Minibinder design against the Actinoplanes CdiI immunity protein domain-containing protein

The target is a CdiI immunity protein domain-containing protein from Actinoplanes, possibly a single domain of it.

Target sequence: MDMSDLPEPLRARMAERDARSSMKVLQDFVARYLPEADGVEEMRADFLYTAGYNVSSLRQDLKAIEAVLAERPAAGVLSRLVAWEGNWVLDDPSDEGAARFLGELAQVLREVIGRAEAG

Starting binder sequence: SRRALYRQAADAAYEVLAEHGRVVELETDLEVEEDPDPVADNPYRLSLRYEIAFVDREGRPRILTGELRDDDDQ

Backbone model:
């Protein structure tokens, strides 16, 4: 979505949201979508529901996952994010398992965003 | 539940989209509140404040705010 045509108060508001760190965006994403979800397919349905009114937020989420994974956070950061903020029990609860899971969510986001942009 | 609150906020965003044609952003803030009801088994309630930024049909910037509470007492 092109933000350049927004009225100035909304453009300023969106610029402020775009200034959040990648980790903050990722934490908000995890808190919103992971707790109480019955697996990745339920999260896919949630992403599709969001895409109907706000594909831009999903793009920000995807970008944040990619950025955080590329940063290689300190030991324990990813595993605690998924387990504690997300309340999600992984088969492999290590940082490597958490990174793999976040990578899977990034792929689901990519698919949902691609579908929404094709329509 | 937490998930139900987020869905209800998204429902509000869809209502804005249907009425006004354009939603810019849905912002949410989930809070945990201590339940003042002395008979409740769960002393904590979830609430979700939300703000829907949108452009109305006349092109004017608007913000709709709301608050949703988790109704676990039913």
């Amino acid at each position: 979505m092109d933000m350049s045509d927004l009225p100035e108060p909304l453009r300023a508001r969106m610029a402020e949201r775009d200034a959040r760190s990648s980790m903050k965006v990722l934490q908000d994403f995890v808190a919103r979508y992971l707790p109480e979800a019955d697996g990745v397919e339920e999260m896919r349905a949630d992403f599709l529901y969001t895409a109907g009114y706000n594909v831009s937020s999903l793009r920000q989420d995807l970008k944040a996952i990619e950025a955080v994974l590329a940063e290689r956070p300190a030991a324990g950061v990813l595993s605690r994010l998924v387990a504690w903020e997300g309340n999600w029990v992984l088969d492999d609860p290590s940082d490597e398992g958490a990174a793999r899971f976040l990578g899977e969510l990034a792929q689901v986001l990519r698919e949902v965003i691609g579908r929404a942009e094709a329509g | 539940s937490r998930r139900a609150l987020y869905r209800q906020a998204a429902d509000a965003a869809y209502e804005v989209l249907a009425e006004h044609g354009r939603v810019v952003e849905l912002e949410t803030d989930l809070e945990v509140e201590e339940d003042p009801d002395p008979v409740a088994d769960n002393p904590y309630r979830l609430s979700l404040r939300y703000e829907i930024a949108f452009v109305d049909r006349e092109g004017r910037p608007r913000i709709l705010t709301g608050e949703l509470r988790d109704d676990d007492d039913q």

All structures and binding effects here are computed, and only experiments could confirm them.

With Ala13Val + Arg22Lys, the binder is expected to bind far less tightly. In the starting design, binder Ala13 rests against target Tyr53 from the first helix, and loop residue Arg22 forms a salt bridge with target Asp5. The variant cannot be placed on the target reliably. Branched valine may crowd the tyrosine, but the two swaps are not separated. The starting design remains the parent sequence, the best so far and the base for each new step.

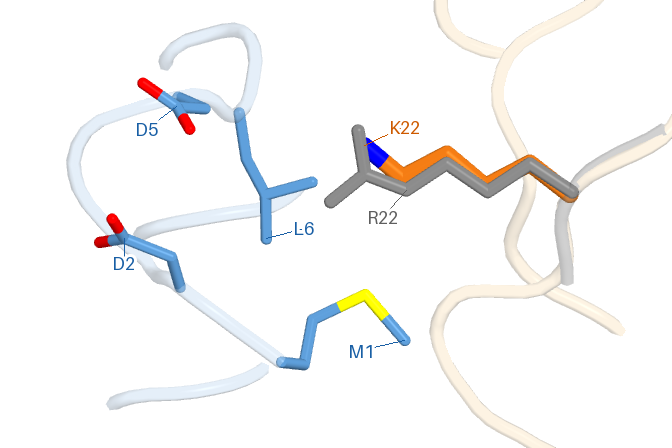
Arg22Lys beside target Met1, Asp2, Asp5 and Leu6, with the old side chain gray, the new one orange and target residues blue. Only one of the repeated predictions is pictured each time, with dashes for its possible hydrogen bonds; a bond that most other predictions lack is treated as absent in the text.

With Ala10Ile applied, binding to the target is presumably reduced. Both side chains at this position in the binder's first helix pack against target Tyr49 and Tyr53. Isoleucine finds no new partner, so its bulk probably fits poorly where a methyl group already reaches both rings. Ala10 stays.

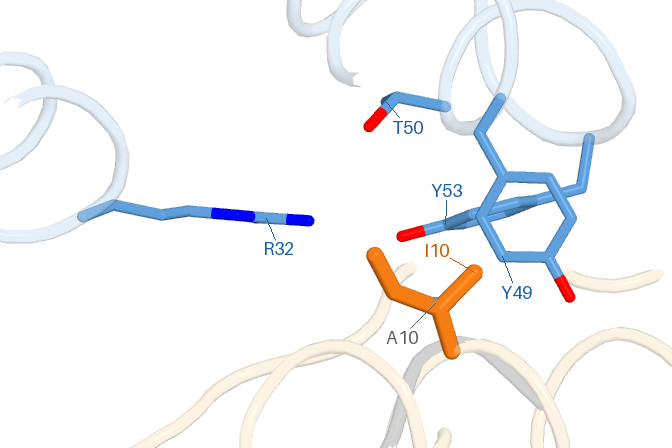
Ala10Ile with target Arg32, Tyr49, Thr50 and Tyr53.

The Arg7Leu variant is predicted to bind as tightly as the parent sequence. Binder Arg7, on the same helix, pairs with target Asp46 and lies against target Tyr49. Leucine gives up the salt bridge and keeps the packing, which suggests that the nonpolar contact is the more useful part. The swap is not carried forward.

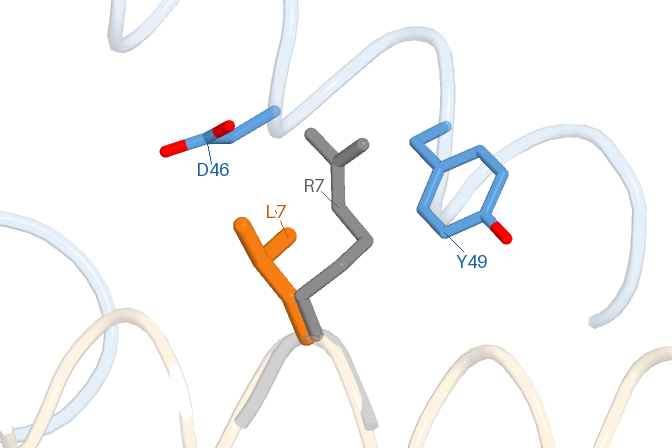
Arg7Leu with target Asp46 and Tyr49.

After Arg3Gly + Asp11Trp, the binder shows a large loss in predicted affinity. In the first helix of the parent sequence, Arg3 forms salt bridges with target Glu42 and Asp46 and a backbone hydrogen bond to target Glu36, while Asp11 hydrogen-bonds to target Tyr49. No dependable bound structure emerges for the variant. Glycine removes the charge and may loosen the helix, and tryptophan replaces a small polar group with a large ring system. Either could be responsible, and both are dropped.

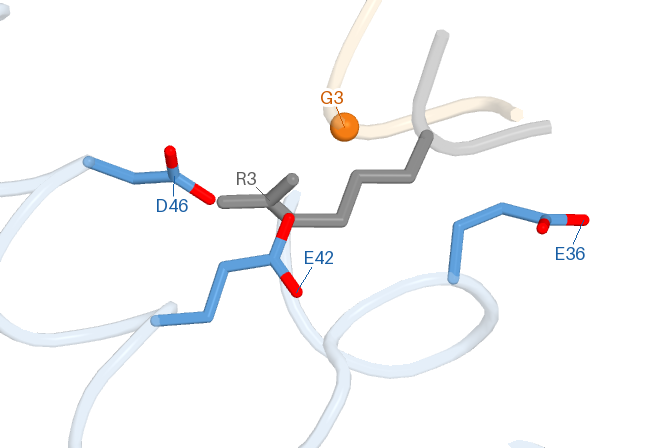
Arg3Gly with target Glu36, Glu42 and Asp46.

With Glu25Asp, the binder is expected to bind more tightly. On the binder's first strand, both acids pack against target Met14 and Arg17, form a salt bridge with that arginine and hydrogen-bond to target Asn54. The unchanged contacts do not explain the gain, though the shorter side chain may give up less freedom on binding. This variant becomes the parent sequence.

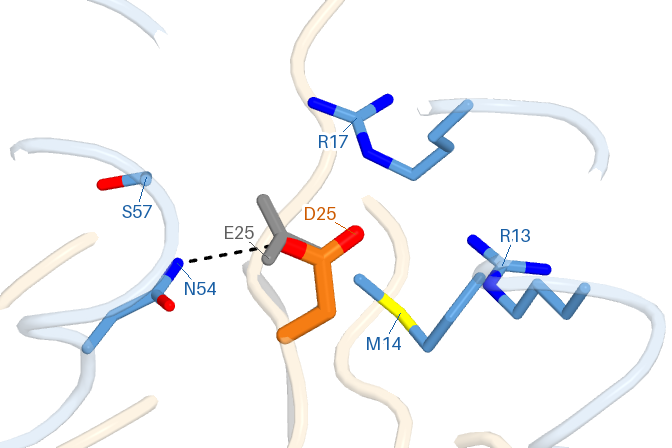
Glu25Asp with target Arg13, Met14, Arg17, Asn54 and Ser57.

With Arg3Lys + Pro61Leu applied, binding is presumably much reduced. Lysine keeps the salt bridges to target Glu42 and Asp46 but no longer packs against target Glu36. On the binder's third strand, Pro61 sits against target Pro7, Pro9 and Leu10, whereas leucine touches target Leu6 and Leu10. Binder Ile63 gains contact with that Leu10, but binder Val24 loses target Leu6 and Met14, and binder Asp25 also loses Met14. Disruption of this hydrophobic patch is a plausible cause, although the lysine cannot be excluded. Neither swap is kept.

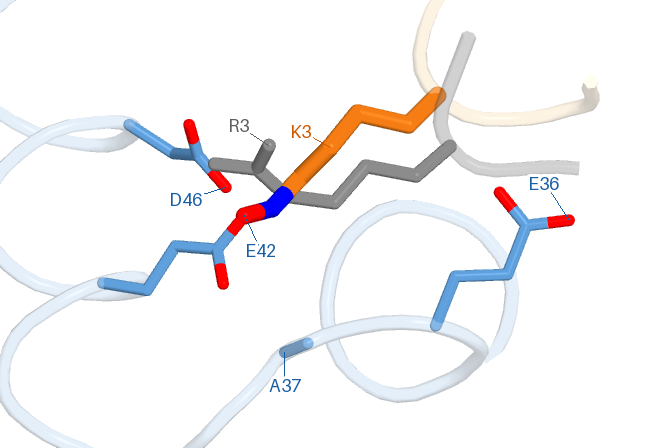
Arg3Lys with target Glu36, Ala37, Glu42 and Asp46.

The Leu26Ile variant is predicted to bind less tightly than the parent sequence. Either isomer on the first strand packs against target Tyr53. Binder Asp25 and Ala53 pick up contacts with target Arg13, but the hydrogen bonds from binder Ser1 to target Glu36 and from binder Asp25 to target Asn54 disappear. Branching closer to the backbone may shift how the binder sits. Leu26 stays.

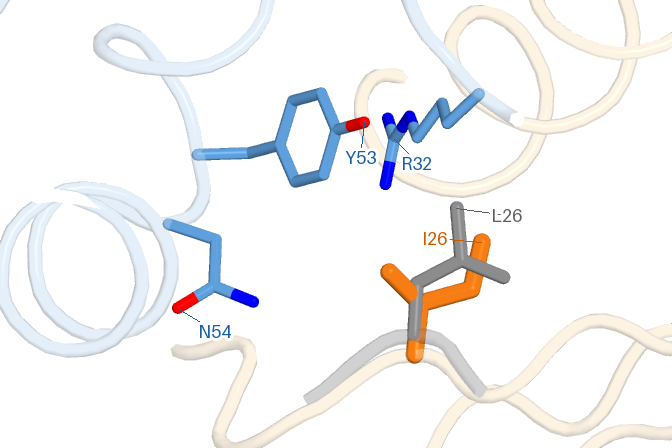
Leu26Ile with target Arg32, Tyr53 and Asn54.

After Arg22Phe + Glu27Asn, the binder shows a loss in predicted affinity. Phenylalanine trades the loop's salt bridge with target Asp5 for packing against target Met1 and Leu6. On the first strand, Glu27 forms salt bridges with target Arg13 and Arg17, while neutral asparagine only touches and hydrogen-bonds to Arg17. Binder Arg2 also loses its hydrogen bond to the backbone of target Ala31. Removing an acid from between two arginines is a likely cost, though it is not tested alone. The pair is set aside.

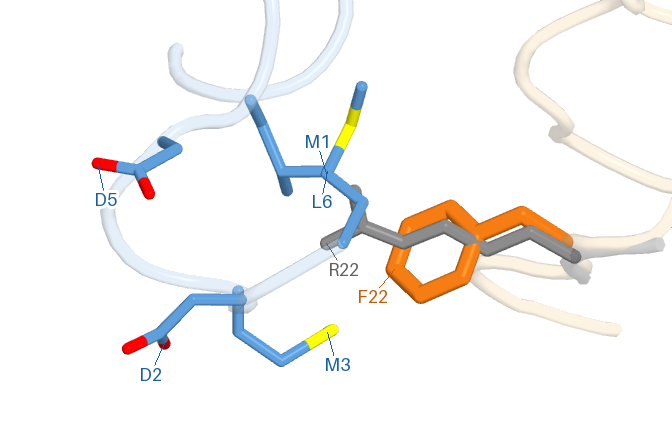
Arg22Phe with target Met1, Asp2, Met3, Asp5 and Leu6.

With Val55Ile, the binder is expected to bind just as tightly. Both residues pack against target Pro7 from the second strand, and the extra carbon seems to find room without adding anything useful. The parent sequence keeps valine.

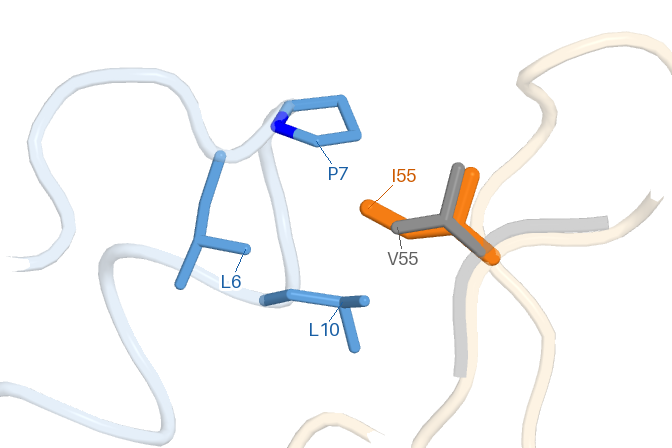
Val55Ile with target Leu6, Pro7 and Leu10.

With Leu17Phe applied, binding is presumably weakened. Phenylalanine, like leucine, packs against target Tyr53 from the first helix, and binder Arg3 gains a contact with target Ala37. These contacts give no clear reason for the loss, but a rigid ring may fit the tyrosine less well than leucine does. Leu17 stays.

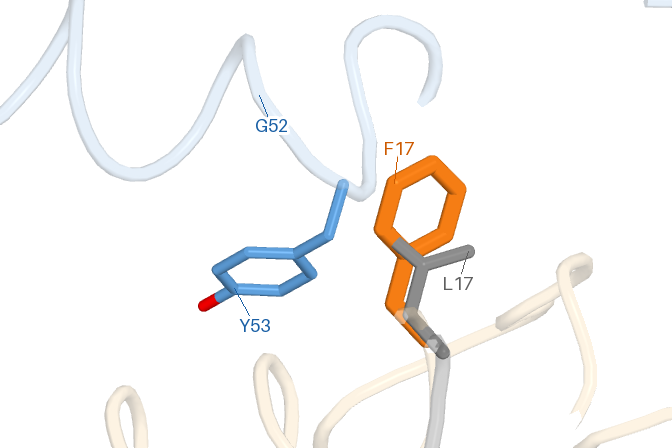
Leu17Phe with target Gly52 and Tyr53.

The Tyr14His variant is predicted to bind more tightly than the parent sequence. Both rings, on the binder's first helix, hydrogen-bond to the backbone of target Tyr49 and pack against target Tyr49, Gly52 and Tyr53. Binder Arg3 gains contact with target Ala37, while the hydrogen bonds from binder Arg2 to target Ala31 and binder Asp25 to target Asn54 are lost. That exchange does not account for the gain; perhaps the smaller ring sits more easily against the target helix. His14 joins Asp25 in the parent sequence.

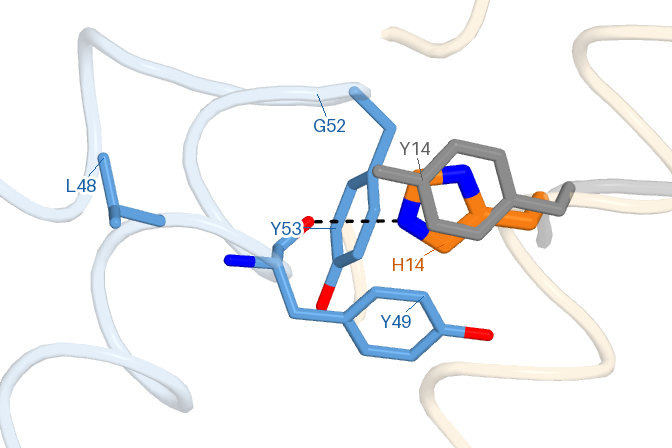
Tyr14His with target Leu48, Tyr49, Gly52 and Tyr53.

After Thr65Arg, predicted affinity is level with the parent sequence. Neither residue at this third-strand position makes lasting contact with the target, so the new charge appears to have no partner. The swap is not kept.

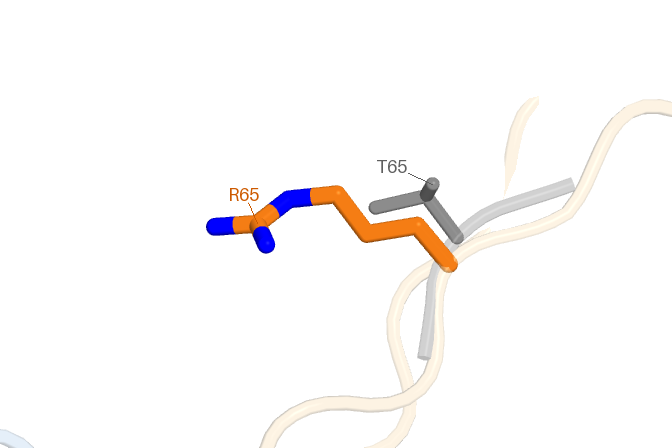
Thr65Arg, with no target residue close enough to draw.

With Arg22Pro + Phe54Tyr, the binder is expected to bind about as tightly. Proline replaces the salt bridge to target Asp5 with packing on target Met1, and either ring at second-strand position 54 only grazes target Leu10. The backbones of binder Val23 and Val24 gain hydrogen bonds to target Asn54, and binder Asp25 pairs with target Arg13. Meanwhile binder Arg3 loses target Ala37 and binder Ala10 loses target Tyr53. The Arg22 salt bridge thus looks dispensable, which points tentatively to the other swaps in the two earlier steps that changed this residue. The parent sequence is unchanged.

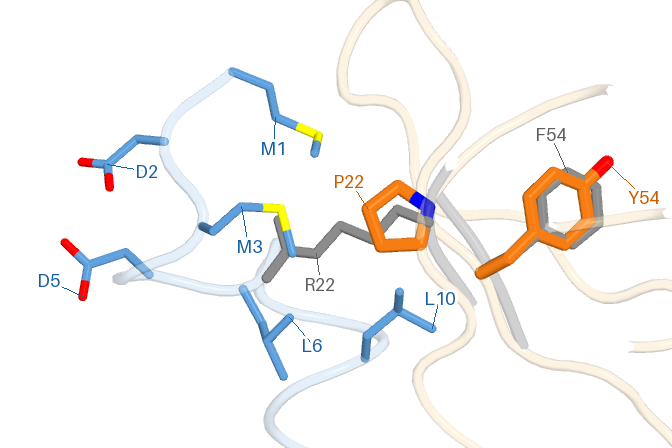
Arg22Pro + Phe54Tyr with target Met1, Asp2, Met3, Asp5, Leu6 and Leu10.

With Asn42Ser applied, binding is presumably maintained. This binder loop position has no steady contact with the target in either form. The contact between binder Arg3 and target Ala37 is lost at no apparent cost. Asn42 stays.

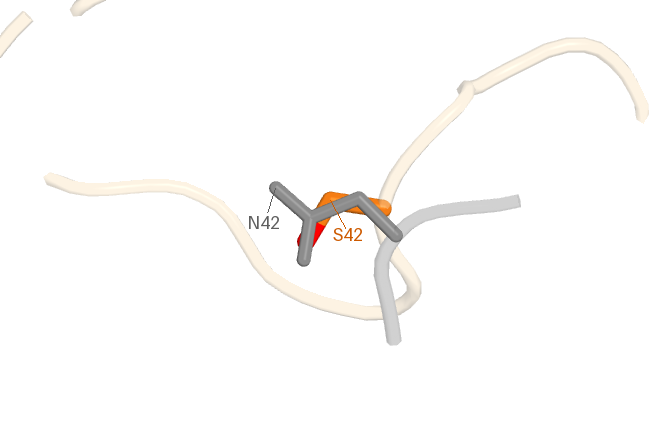
Asn42Ser, with no target residue close enough to draw.

The Glu51Ser + Phe54Tyr variant is predicted to bind as tightly as the parent sequence. On the second strand, Glu51 forms a salt bridge with target Arg13, which serine replaces with hydrogen bonds, one through the backbone. Binder Tyr54 again only brushes target Leu10. Binder Asp25 and Glu27 now pack against target Arg13, and Asp25 forms a salt bridge with it, so neighboring acids may cover for the missing charge. Neither swap is carried forward.

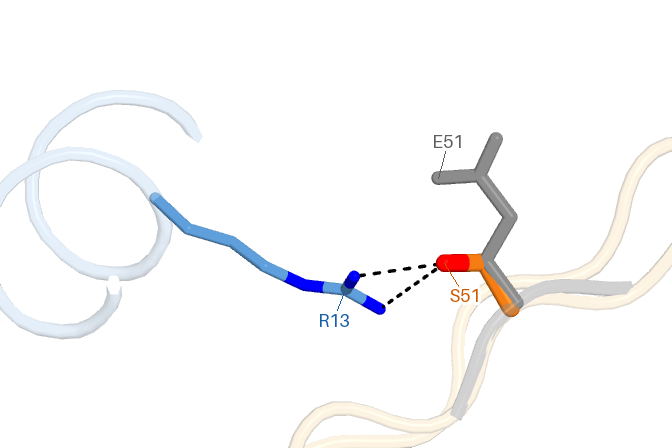
Glu51Ser with target Arg13.

After Glu33Arg, predicted affinity is about the same. This first-strand position stays clear of the target with either residue, which probably explains why reversing its charge matters so little. Glu33 stays.

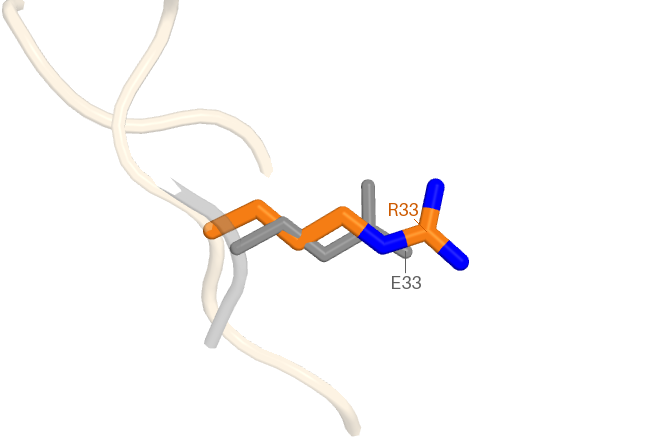
Glu33Arg, with no target residue close enough to draw.

With Asp35Asn + Leu46Tyr, the binder is expected to bind more tightly. Neither loop position 35 nor second-strand position 46 makes steady contact with the target, before or after. Two hydrogen bonds return elsewhere, from binder Arg2 to the backbone of target Ala31 and from binder Asp25 to target Asn54. The effect is probably indirect, perhaps through the binder's own fold, and cannot be assigned to either swap. Both are kept.

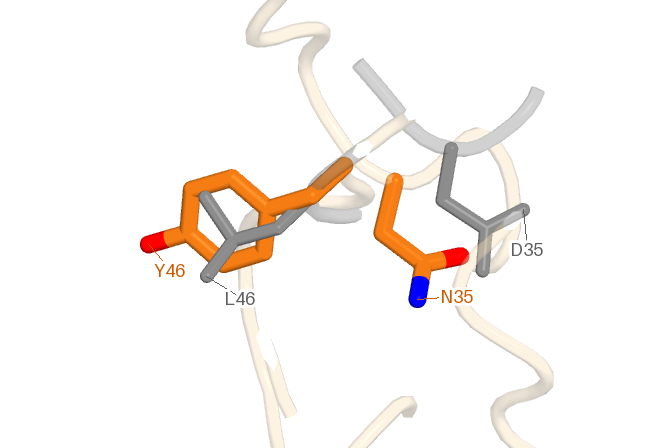
Asp35Asn + Leu46Tyr, with the old binder laid onto the new pose and no target residue close enough to draw.

The best design overall carries Tyr14His + Glu25Asp + Asp35Asn + Leu46Tyr. It is predicted to bind far better than the starting design, with a confidently modelled interface.

Final binder sequence: SRRALYRQAADAAHEVLAEHGRVVDLETDLEVEENPDPVADNPYRYSLRYEIAFVDREGRPRILTGELRDDDDQ

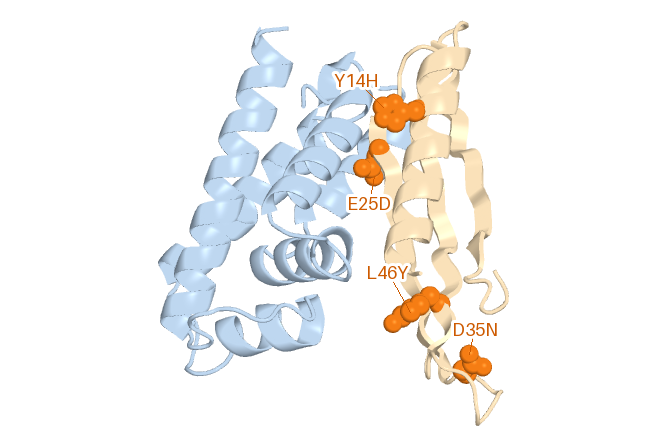
The whole final complex, with the target pale blue, the binder pale orange and the side chains that differ from the start as orange spheres.

The predictions favor a close fit around target Tyr49 and Tyr53. On the binder, that means alanine over isoleucine at 10, histidine over tyrosine at 14, and leucine at both 17 and 26. Small Ala13 and hydrogen-bonding Asp11 are also worth keeping, although each is changed only as part of a pair. Extra bulk or different branching around these tyrosines is best avoided.

They also favor matching the target's charges. Binder Arg3 faces target Glu42 and Asp46, while binder Asp25 and Glu27 face target Arg17 and Arg13, with aspartate preferred to glutamate at 25. The salt bridges from binder positions 7, 22 and 51 appear replaceable when other contacts remain. The nonpolar patch of target Leu6, Pro7, Pro9, Leu10 and Met14 is covered by compact side chains: binder Val24, Pro61 and valine or isoleucine at 55. Away from the interface, the swaps at 33, 42 and 65 make little predicted difference, while Asn35 and Tyr46 are favored as a pair.